# A minibinder against a NIPSNAP domain, substitution by substitution

The starting design was an 82-residue minibinder that sat with its first strand paired to a strand of its target, a NIPSNAP domain-containing protein, while its later loops reached toward the target's helices.

Target sequence: MIYEQRTYRITPGKAPEFLKLYEAEGLHIITRYAKLAGCWVSDSGVLNAVTFIWAYEDYGHRSAQRAKLGADLEWQNFVPKILSYLVHQESIFLQPAAFSPLD

Starting binder: GKVTGFREVWDFKDPKKPPVVVIEKDGKEKTVVFSDDLDEVKRQLKKVLGDDFRVVDEKHLIFETTQGQQLLFKDEVKVSNV

Predicted complex (target, then binder):
Amino acid sequence: MIYEQRTYRITPGKAPEFLKLYEAEGLHIITRYAKLAGCWVSDSGVLNAVTFIWAYEDYGHRSAQRAKLGADLEWQNFVPKILSYLVHQESIFLQPAAFSPLD
Amino acid sequence: GKVTGFREVWDFKDPKKPPVVVIEKDGKEKTVVFSDDLDEVKRQLKKVLGDDFRVVDEKHLIFETTQGQQLLFKDEVKVSNV
């Protein structure tokens, strides 16, 4: 398994609205193509930041699943609704250590 | 030196800034702009890495350094959505 950490910085004060909209309208779409390992709101460090961690079998699988997500019409209709909340995004890839509860 | 870090970055406040991969090497950060054009990506990587990379998967734009690091360029260089 590989993991992708996607951290969004959200317009100040708007993280709860973003998460509510994502849960109501986006989550059921993206979970067709990726397994959600977790989602967190920062309590310190860079504030107004939301971090998702997504699991894929490998990088080829991630590439294929992201292509399917991008072609999904429901996702295409959803994305414009959240763009106004987003300020900045950084993404990195993670491999689990042997003792990680997620492998 | 080896590549010591890389990450994908989007700046949604400035629509004129394309998404990039930020590569850290030798204490400096360099950028590769996302593109679906393999030759364009190779051109940019040559500026950052010189000859120290190869294409592992042309379809998915996956690269590897000649030092055997499997850099996580897999899909980060691809133009992608949110």
């Amino acid at each position: 398994m590989i993991y992708e950490q996607r951290t969004y910085r959200i317009t100040p004060g708007k993280a709860p609205e973003f998460l509510k909209l994502y849960e109501a309208e986006g989550l059921h779409i993206i979970t067709r193509y990726a397994k959600l390992a977790g989602c967190w709101v920062s309590d310190s460090g860079v504030l107004n930041a939301v971090t998702f961690i997504w699991a894929y079998e490998d990088y080829g699988h991630r590439s294929a699943q992201r292509a399917k997500l991008g072609a999904d019409l429901e996702w295409q209709n959803f994305v414009p609704k959240i763009l106004s909340y987003l300020v900045h995004q950084e993404s990195i890839f993670l491999q689990p250590a042997a003792f990680s509860p997620l492998d | 030196g080896k590549v010591t870090g890389f990450r994908e970055v989007w700046d949604f406040k400035d629509p004129k800034k394309p998404p990039v991969v930020v590569i850290e090497k030798d204490g400096k950060e360099k950028t590769v702009v996302f593109s679906d054009d393999l030759d364009e990506v190779k051109r940019q990587l040559k500026k950052v890495l010189g000859d120290d990379f190869r294409v592992v998967d042309e379809k998915h734009l996956i690269f590897e350094t000649t030092q055997g690091q499997q850099l996580l360029f897999k899909d980060e260089v691809k133009v992608s959505n949110v």

The structures and binding changes described here were all computed, and none was observed in an experiment.

Binder residues Glu8, Trp10 and Phe12 made backbone hydrogen bonds to the target's Ser91, Gln89 and Val87, respectively. Elsewhere, binder Leu72 rested on target Tyr59 and Phe93, and the binder's terminal Val82 lay against target Tyr8, Val79 and Ile82. Each round altered the current lead, meaning the best binder so far, and was compared with it.

## Glu76→Tyr

Binder Glu76 sat in a loop with no consistent target contact. With tyrosine there, predicted binding was essentially unchanged. The tyrosine hydrogen-bonded to target Arg62, apparently for little net gain, and was not kept.

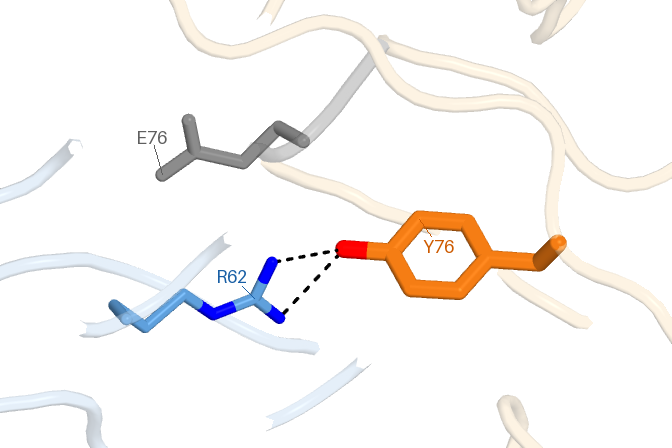
Glu76→Tyr near target Arg62, with the old binder laid onto the new pose, the old side chain gray, the new one orange and the target residue blue. Each close-up shows one of several predicted models, with close polar atoms joined by dashes; the text follows the consensus of the predictions, so the two can differ.

## Arg7→Asp

On the binder's first strand, Arg7 formed a salt bridge with target Glu90. Aspartate was predicted to impair binding. The variant could not be placed reliably, but an acid facing Glu90 plausibly turned attraction into repulsion.

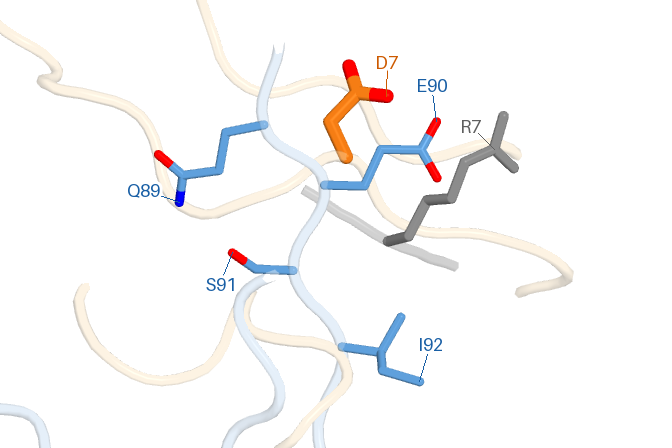
Arg7→Asp laid onto the earlier pose, with target Gln89, Glu90, Ser91 and Ile92.

## Arg7→Leu and Lys13→Phe

This round replaced the same arginine along with binder Lys13, which leaned on target Val87. Predicted binding was reduced, and the pose was again uncertain. Leucine could not form the salt bridge, a likely cause, although the phenylalanine may have contributed.

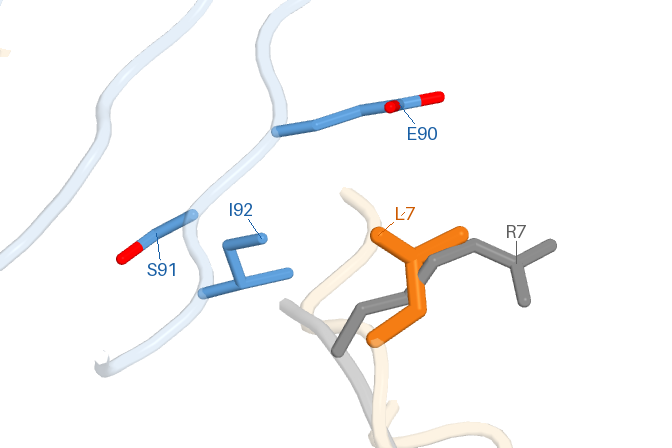
Arg7→Leu with target Glu90, Ser91 and Ile92.

## Leu72→Val and Glu76→Leu

Binder Leu72 lay on the target's Tyr59 and Phe93, while Glu76 had no regular partner. The pair was expected neither to help nor to hurt. Valine reached both rings and Leu76 stayed unengaged, suggesting that the aromatic patch tolerated a smaller hydrophobic residue.

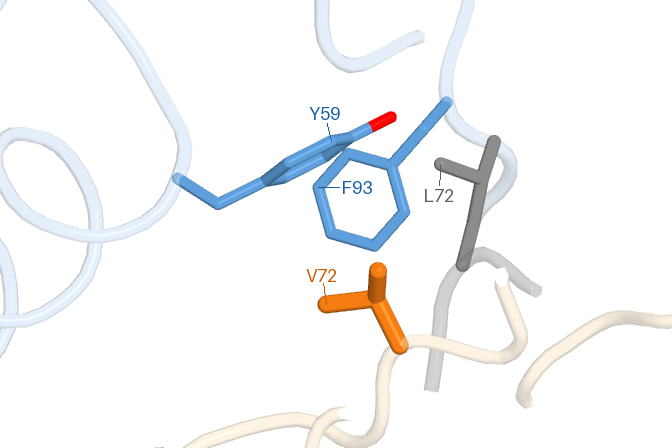
Leu72→Val with target Tyr59 and Phe93.

## Val9→Leu

Binder Val9 sat against target His88 and Glu90. Leucine was expected to hurt binding, and no dependable pose emerged. Valine suits strands better than leucine does, which may have mattered here.

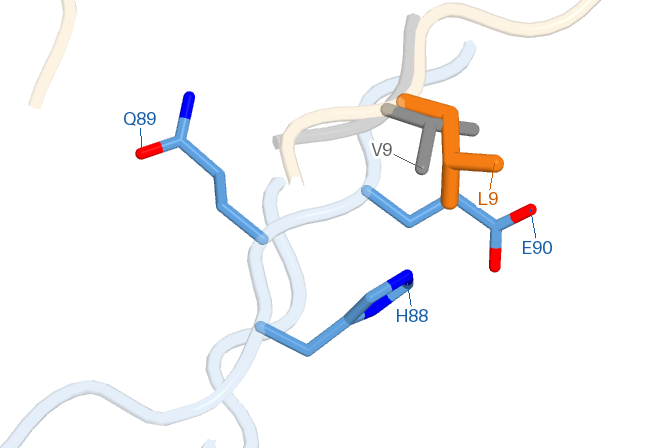
Val9→Leu beside target His88, Gln89 and Glu90.

## Trp10→His and Phe12→Ala

Binder Trp10 lay against target Gln89, and Phe12 touched target Leu83 and the stretch from Leu86 to Gln89. With both replaced, predicted binding stayed about level.

The binder shifted. His10 kept the backbone bond and added a hydrogen bond to target Ser91, while Ala12 lost Leu83, Gln89 and the backbone bond to Val87. Binder Pro15 now met Leu83, so gains may have offset losses.

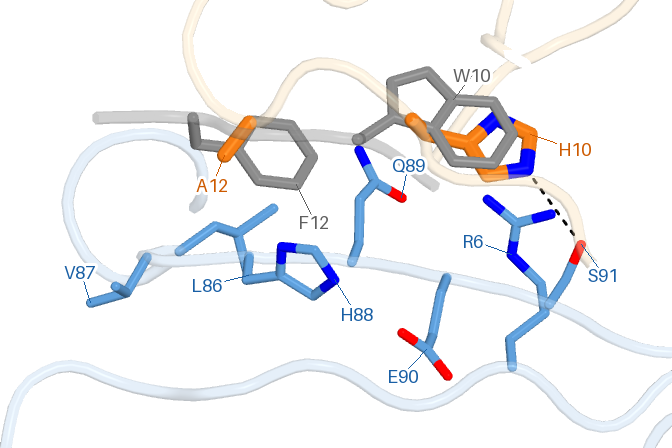
Phe12→Ala and Trp10→His with target Arg6 and Leu86 through Ser91.

## Lys13→Asp

Binder Lys13 rested on target Val87. Reversing its charge left predicted binding much the same. Aspartate still touched the valine, an uncharged neighbor that presumably had little preference between the two.

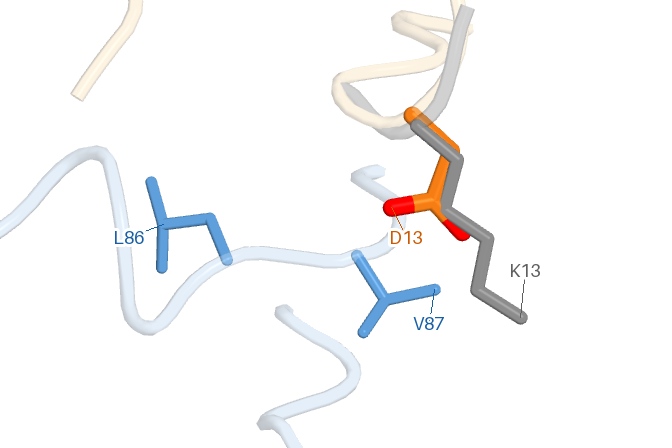
Lys13→Asp near target Leu86 and Val87.

## Val9→Tyr

Tyrosine replaced the binder valine that contacted target His88 and Glu90. No clear change in binding was predicted, so the starting design remained the current lead. Tyrosine kept both contacts, which argued against bulk alone as leucine's problem.

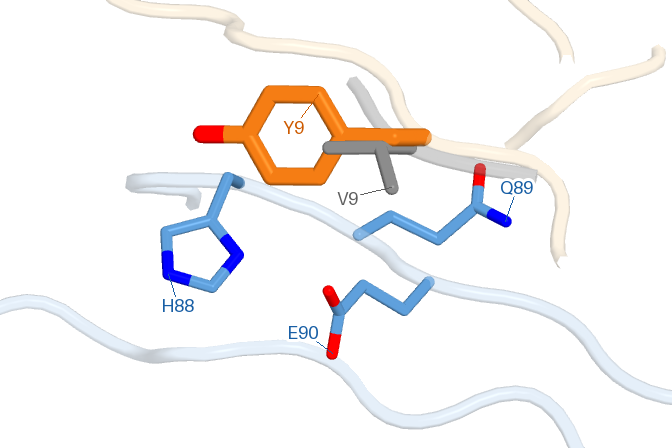
Val9→Tyr beside target His88, Gln89 and Glu90.

## Trp10→Arg

Binder Trp10 both leaned on target Gln89 and paired with its backbone. Arginine was predicted to improve binding, and this variant became the current lead.

Arg10 retained only the backbone bond, so the contacts did not explain the gain. Perhaps a flexible, charged side chain suited these polar surroundings better than a large aromatic one.

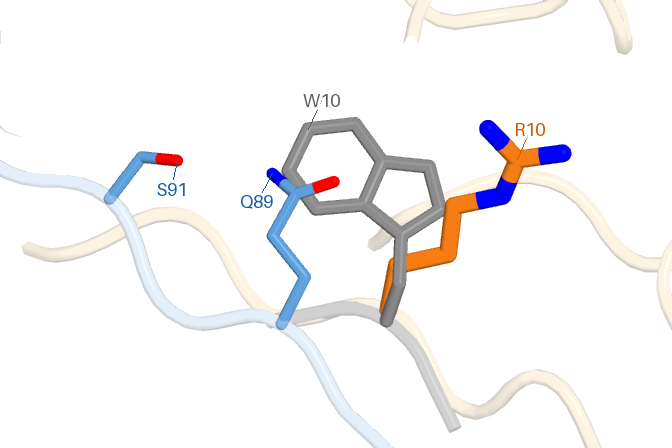
Trp10→Arg with target Gln89 and Ser91.

## Asp11→Leu and Lys74→Leu

Binder Asp11 only grazed target Val87, as Lys74 did target Arg62. With leucine at both positions, predicted binding was greatly reduced, and the binder's placement became uncertain. The charged residues may have supported the binder's own shape, but neither substitution was tested alone.

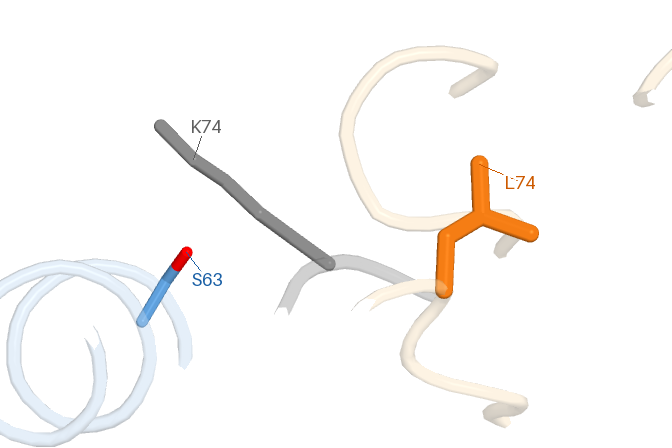
Lys74→Leu near target Ser63.

## Gln70→Pro and Val79→Asn

Binder Gln70 touched target Tyr59, and the binder's Val79 brushed the target's Val79 and Leu83. Together the substitutions were expected to help binding, and both joined Arg10 in the current lead.

Pro70 stayed against Tyr59, while Asn79 made no lasting target contact. Proline may have offered the ring a more rigid surface, or asparagine may have suited an exposed loop; their contributions could not be separated.

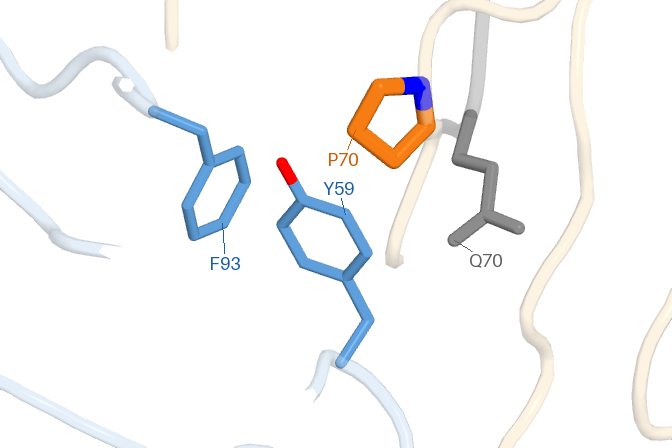
Gln70→Pro with target Tyr59 and Phe93.

## Arg7→Asn

Binder Arg7 still formed its salt bridge with target Glu90. Asparagine was predicted to impair binding severely. It merely skimmed target Ser91 and Ile92, and the bridge was gone. Acidic, hydrophobic and neutral polar replacements had now all appeared in poorer variants, pointing to a need for arginine's charge and reach.

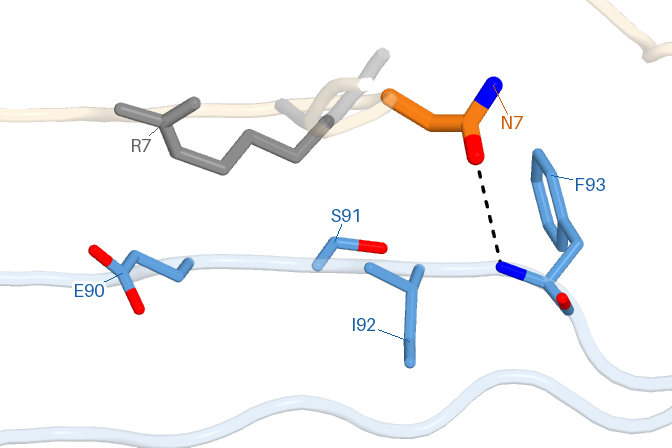
Arg7→Asn with target Glu90, Ser91, Ile92 and Phe93.

## Asp75→Tyr

In the current lead, binder Asp75 formed salt bridges with Arg62 and Arg66 on a target helix. Tyrosine reduced predicted binding. It found no stable partner, and neighboring binder Glu76 lost its own bridge to Arg62. The likely cost was the removal of an acid from a positively charged patch.

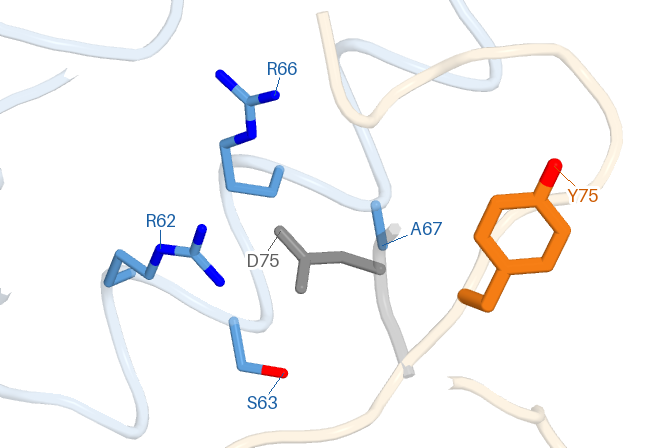
Asp75→Tyr with target Arg62, Ser63, Arg66 and Ala67.

## Glu8→Asp

Binder Glu8 lay against target Ser91 and paired with its backbone, close to the like charge of target Glu4. Shortening it was expected to hurt binding. Aspartate kept the backbone bond and avoided Glu4 but no longer nestled against Ser91, so reach seemed to matter more than relief from repulsion.

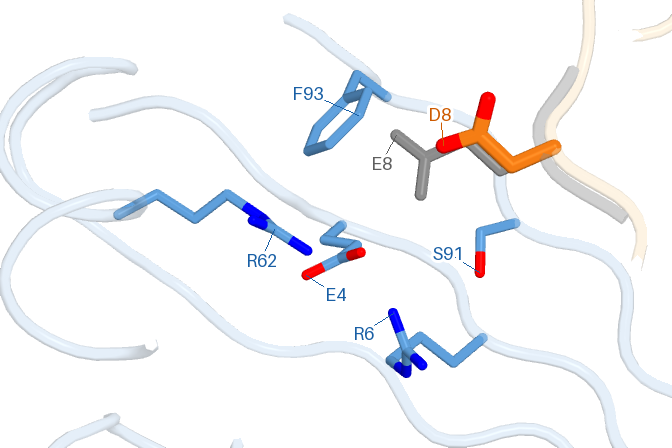
Glu8→Asp among target Glu4, Arg6, Arg62, Ser91 and Phe93.

## Phe6→Val

Binder Phe6 made only glancing contact with target Ile92. Predicted binding was improved with valine, which was carried into the current lead.

Val6 touched Ile92 just as lightly, while binder Lys13 lost target Val87 and binder Glu76 lost its bridge to target Arg62. These contacts did not account for the gain; valine may instead have steadied the first strand.

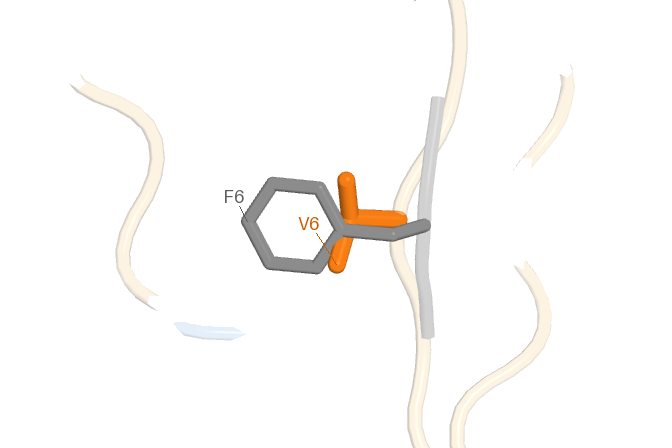
Phe6→Val, with no target residue close enough to be drawn.

## Asp11→Asn and Phe12→Leu

Binder Asp11 scarcely reached target Val87, whereas Phe12 contacted target Tyr8, Leu83 and Leu86 through Gln89. This pair was predicted to impair binding.

Leu12 kept the backbone bond to Val87 but lost Leu83 and Gln89, and binder Glu8 lost its links to target Arg6 and Gln89. Poorer filling of the site was one possibility. However, alanine had been tolerated alongside His10, and both variants lacking Asp11 had fared worse, so leucine could not be singled out.

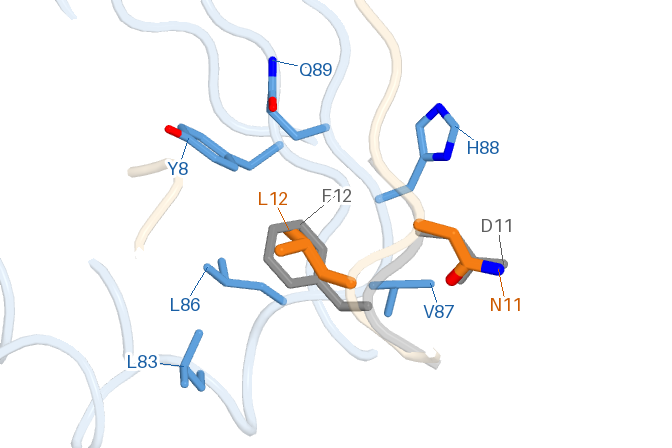
Phe12→Leu and Asp11→Asn with target Tyr8, Leu83 and Leu86 through Gln89.

## Arg10→Gly

Binder Arg10 paired with the backbone of target Gln89 and by now also rested against that residue. With glycine, predicted binding was sharply reduced.

The backbone bond survived, and another hydrogen bond formed to target His88. But the packing against Gln89 disappeared, as did binder Glu8's hydrogen bond to it. Glycine probably loosened a strand that tryptophan, histidine and arginine could all support.

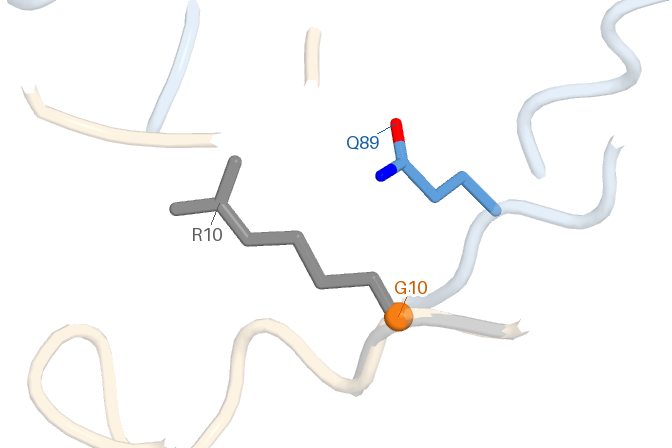
Arg10→Gly beside target Gln89.

## The design with Phe6→Val, Trp10→Arg, Gln70→Pro and Val79→Asn

The best design carried these four substitutions, and its predicted binding was much improved over the start, with a confidently modelled interface.

Final binder: GKVTGVREVRDFKDPKKPPVVVIEKDGKEKTVVFSDDLDEVKRQLKKVLGDDFRVVDEKHLIFETTQGQPLLFKDEVKNSNV

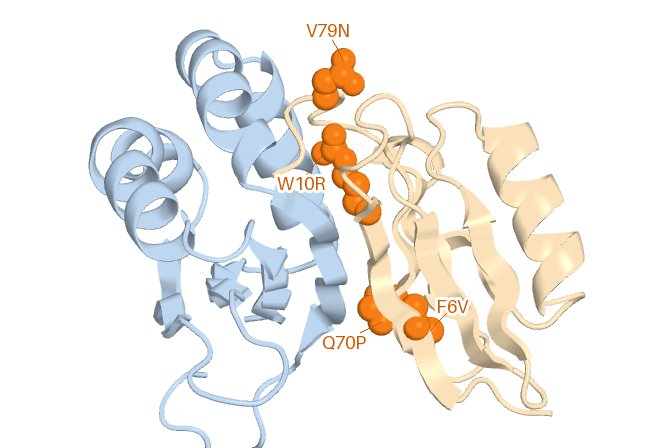
The final complex, with the target pale blue, the binder pale orange and side chains that differ from the start as orange spheres.

## What this target wanted from a binder

The predictions favored a binder strand paired with target Val87 through Ser91. It carried arginine at position 7 for target Glu90, glutamate at 8 to reach target Arg6 and Gln89, and arginine at 10 against Gln89. Valine was preferred to phenylalanine at 6, and valine or tyrosine served at 9. Binder Phe12 covered the hydrophobic site around target Leu83 and Leu86, although its individual importance remained untested.

Beyond that strand, the favored design set nonpolar side chains at 62, 70 and 72 against target Tyr59, the latter two also reaching Phe93, and its own Val82 against target Tyr8. A loop bearing Asp75 and Glu76 faced the target helix containing Arg62 and Arg66, though its exact contacts varied.

The predictions argued against replacing binder Arg7, shortening Glu8, or placing leucine at 9, glycine at 10 or tyrosine at 75. They also suggested caution with Asp11 and Lys74, whose joint replacement by leucine was costly even though they hardly met the target.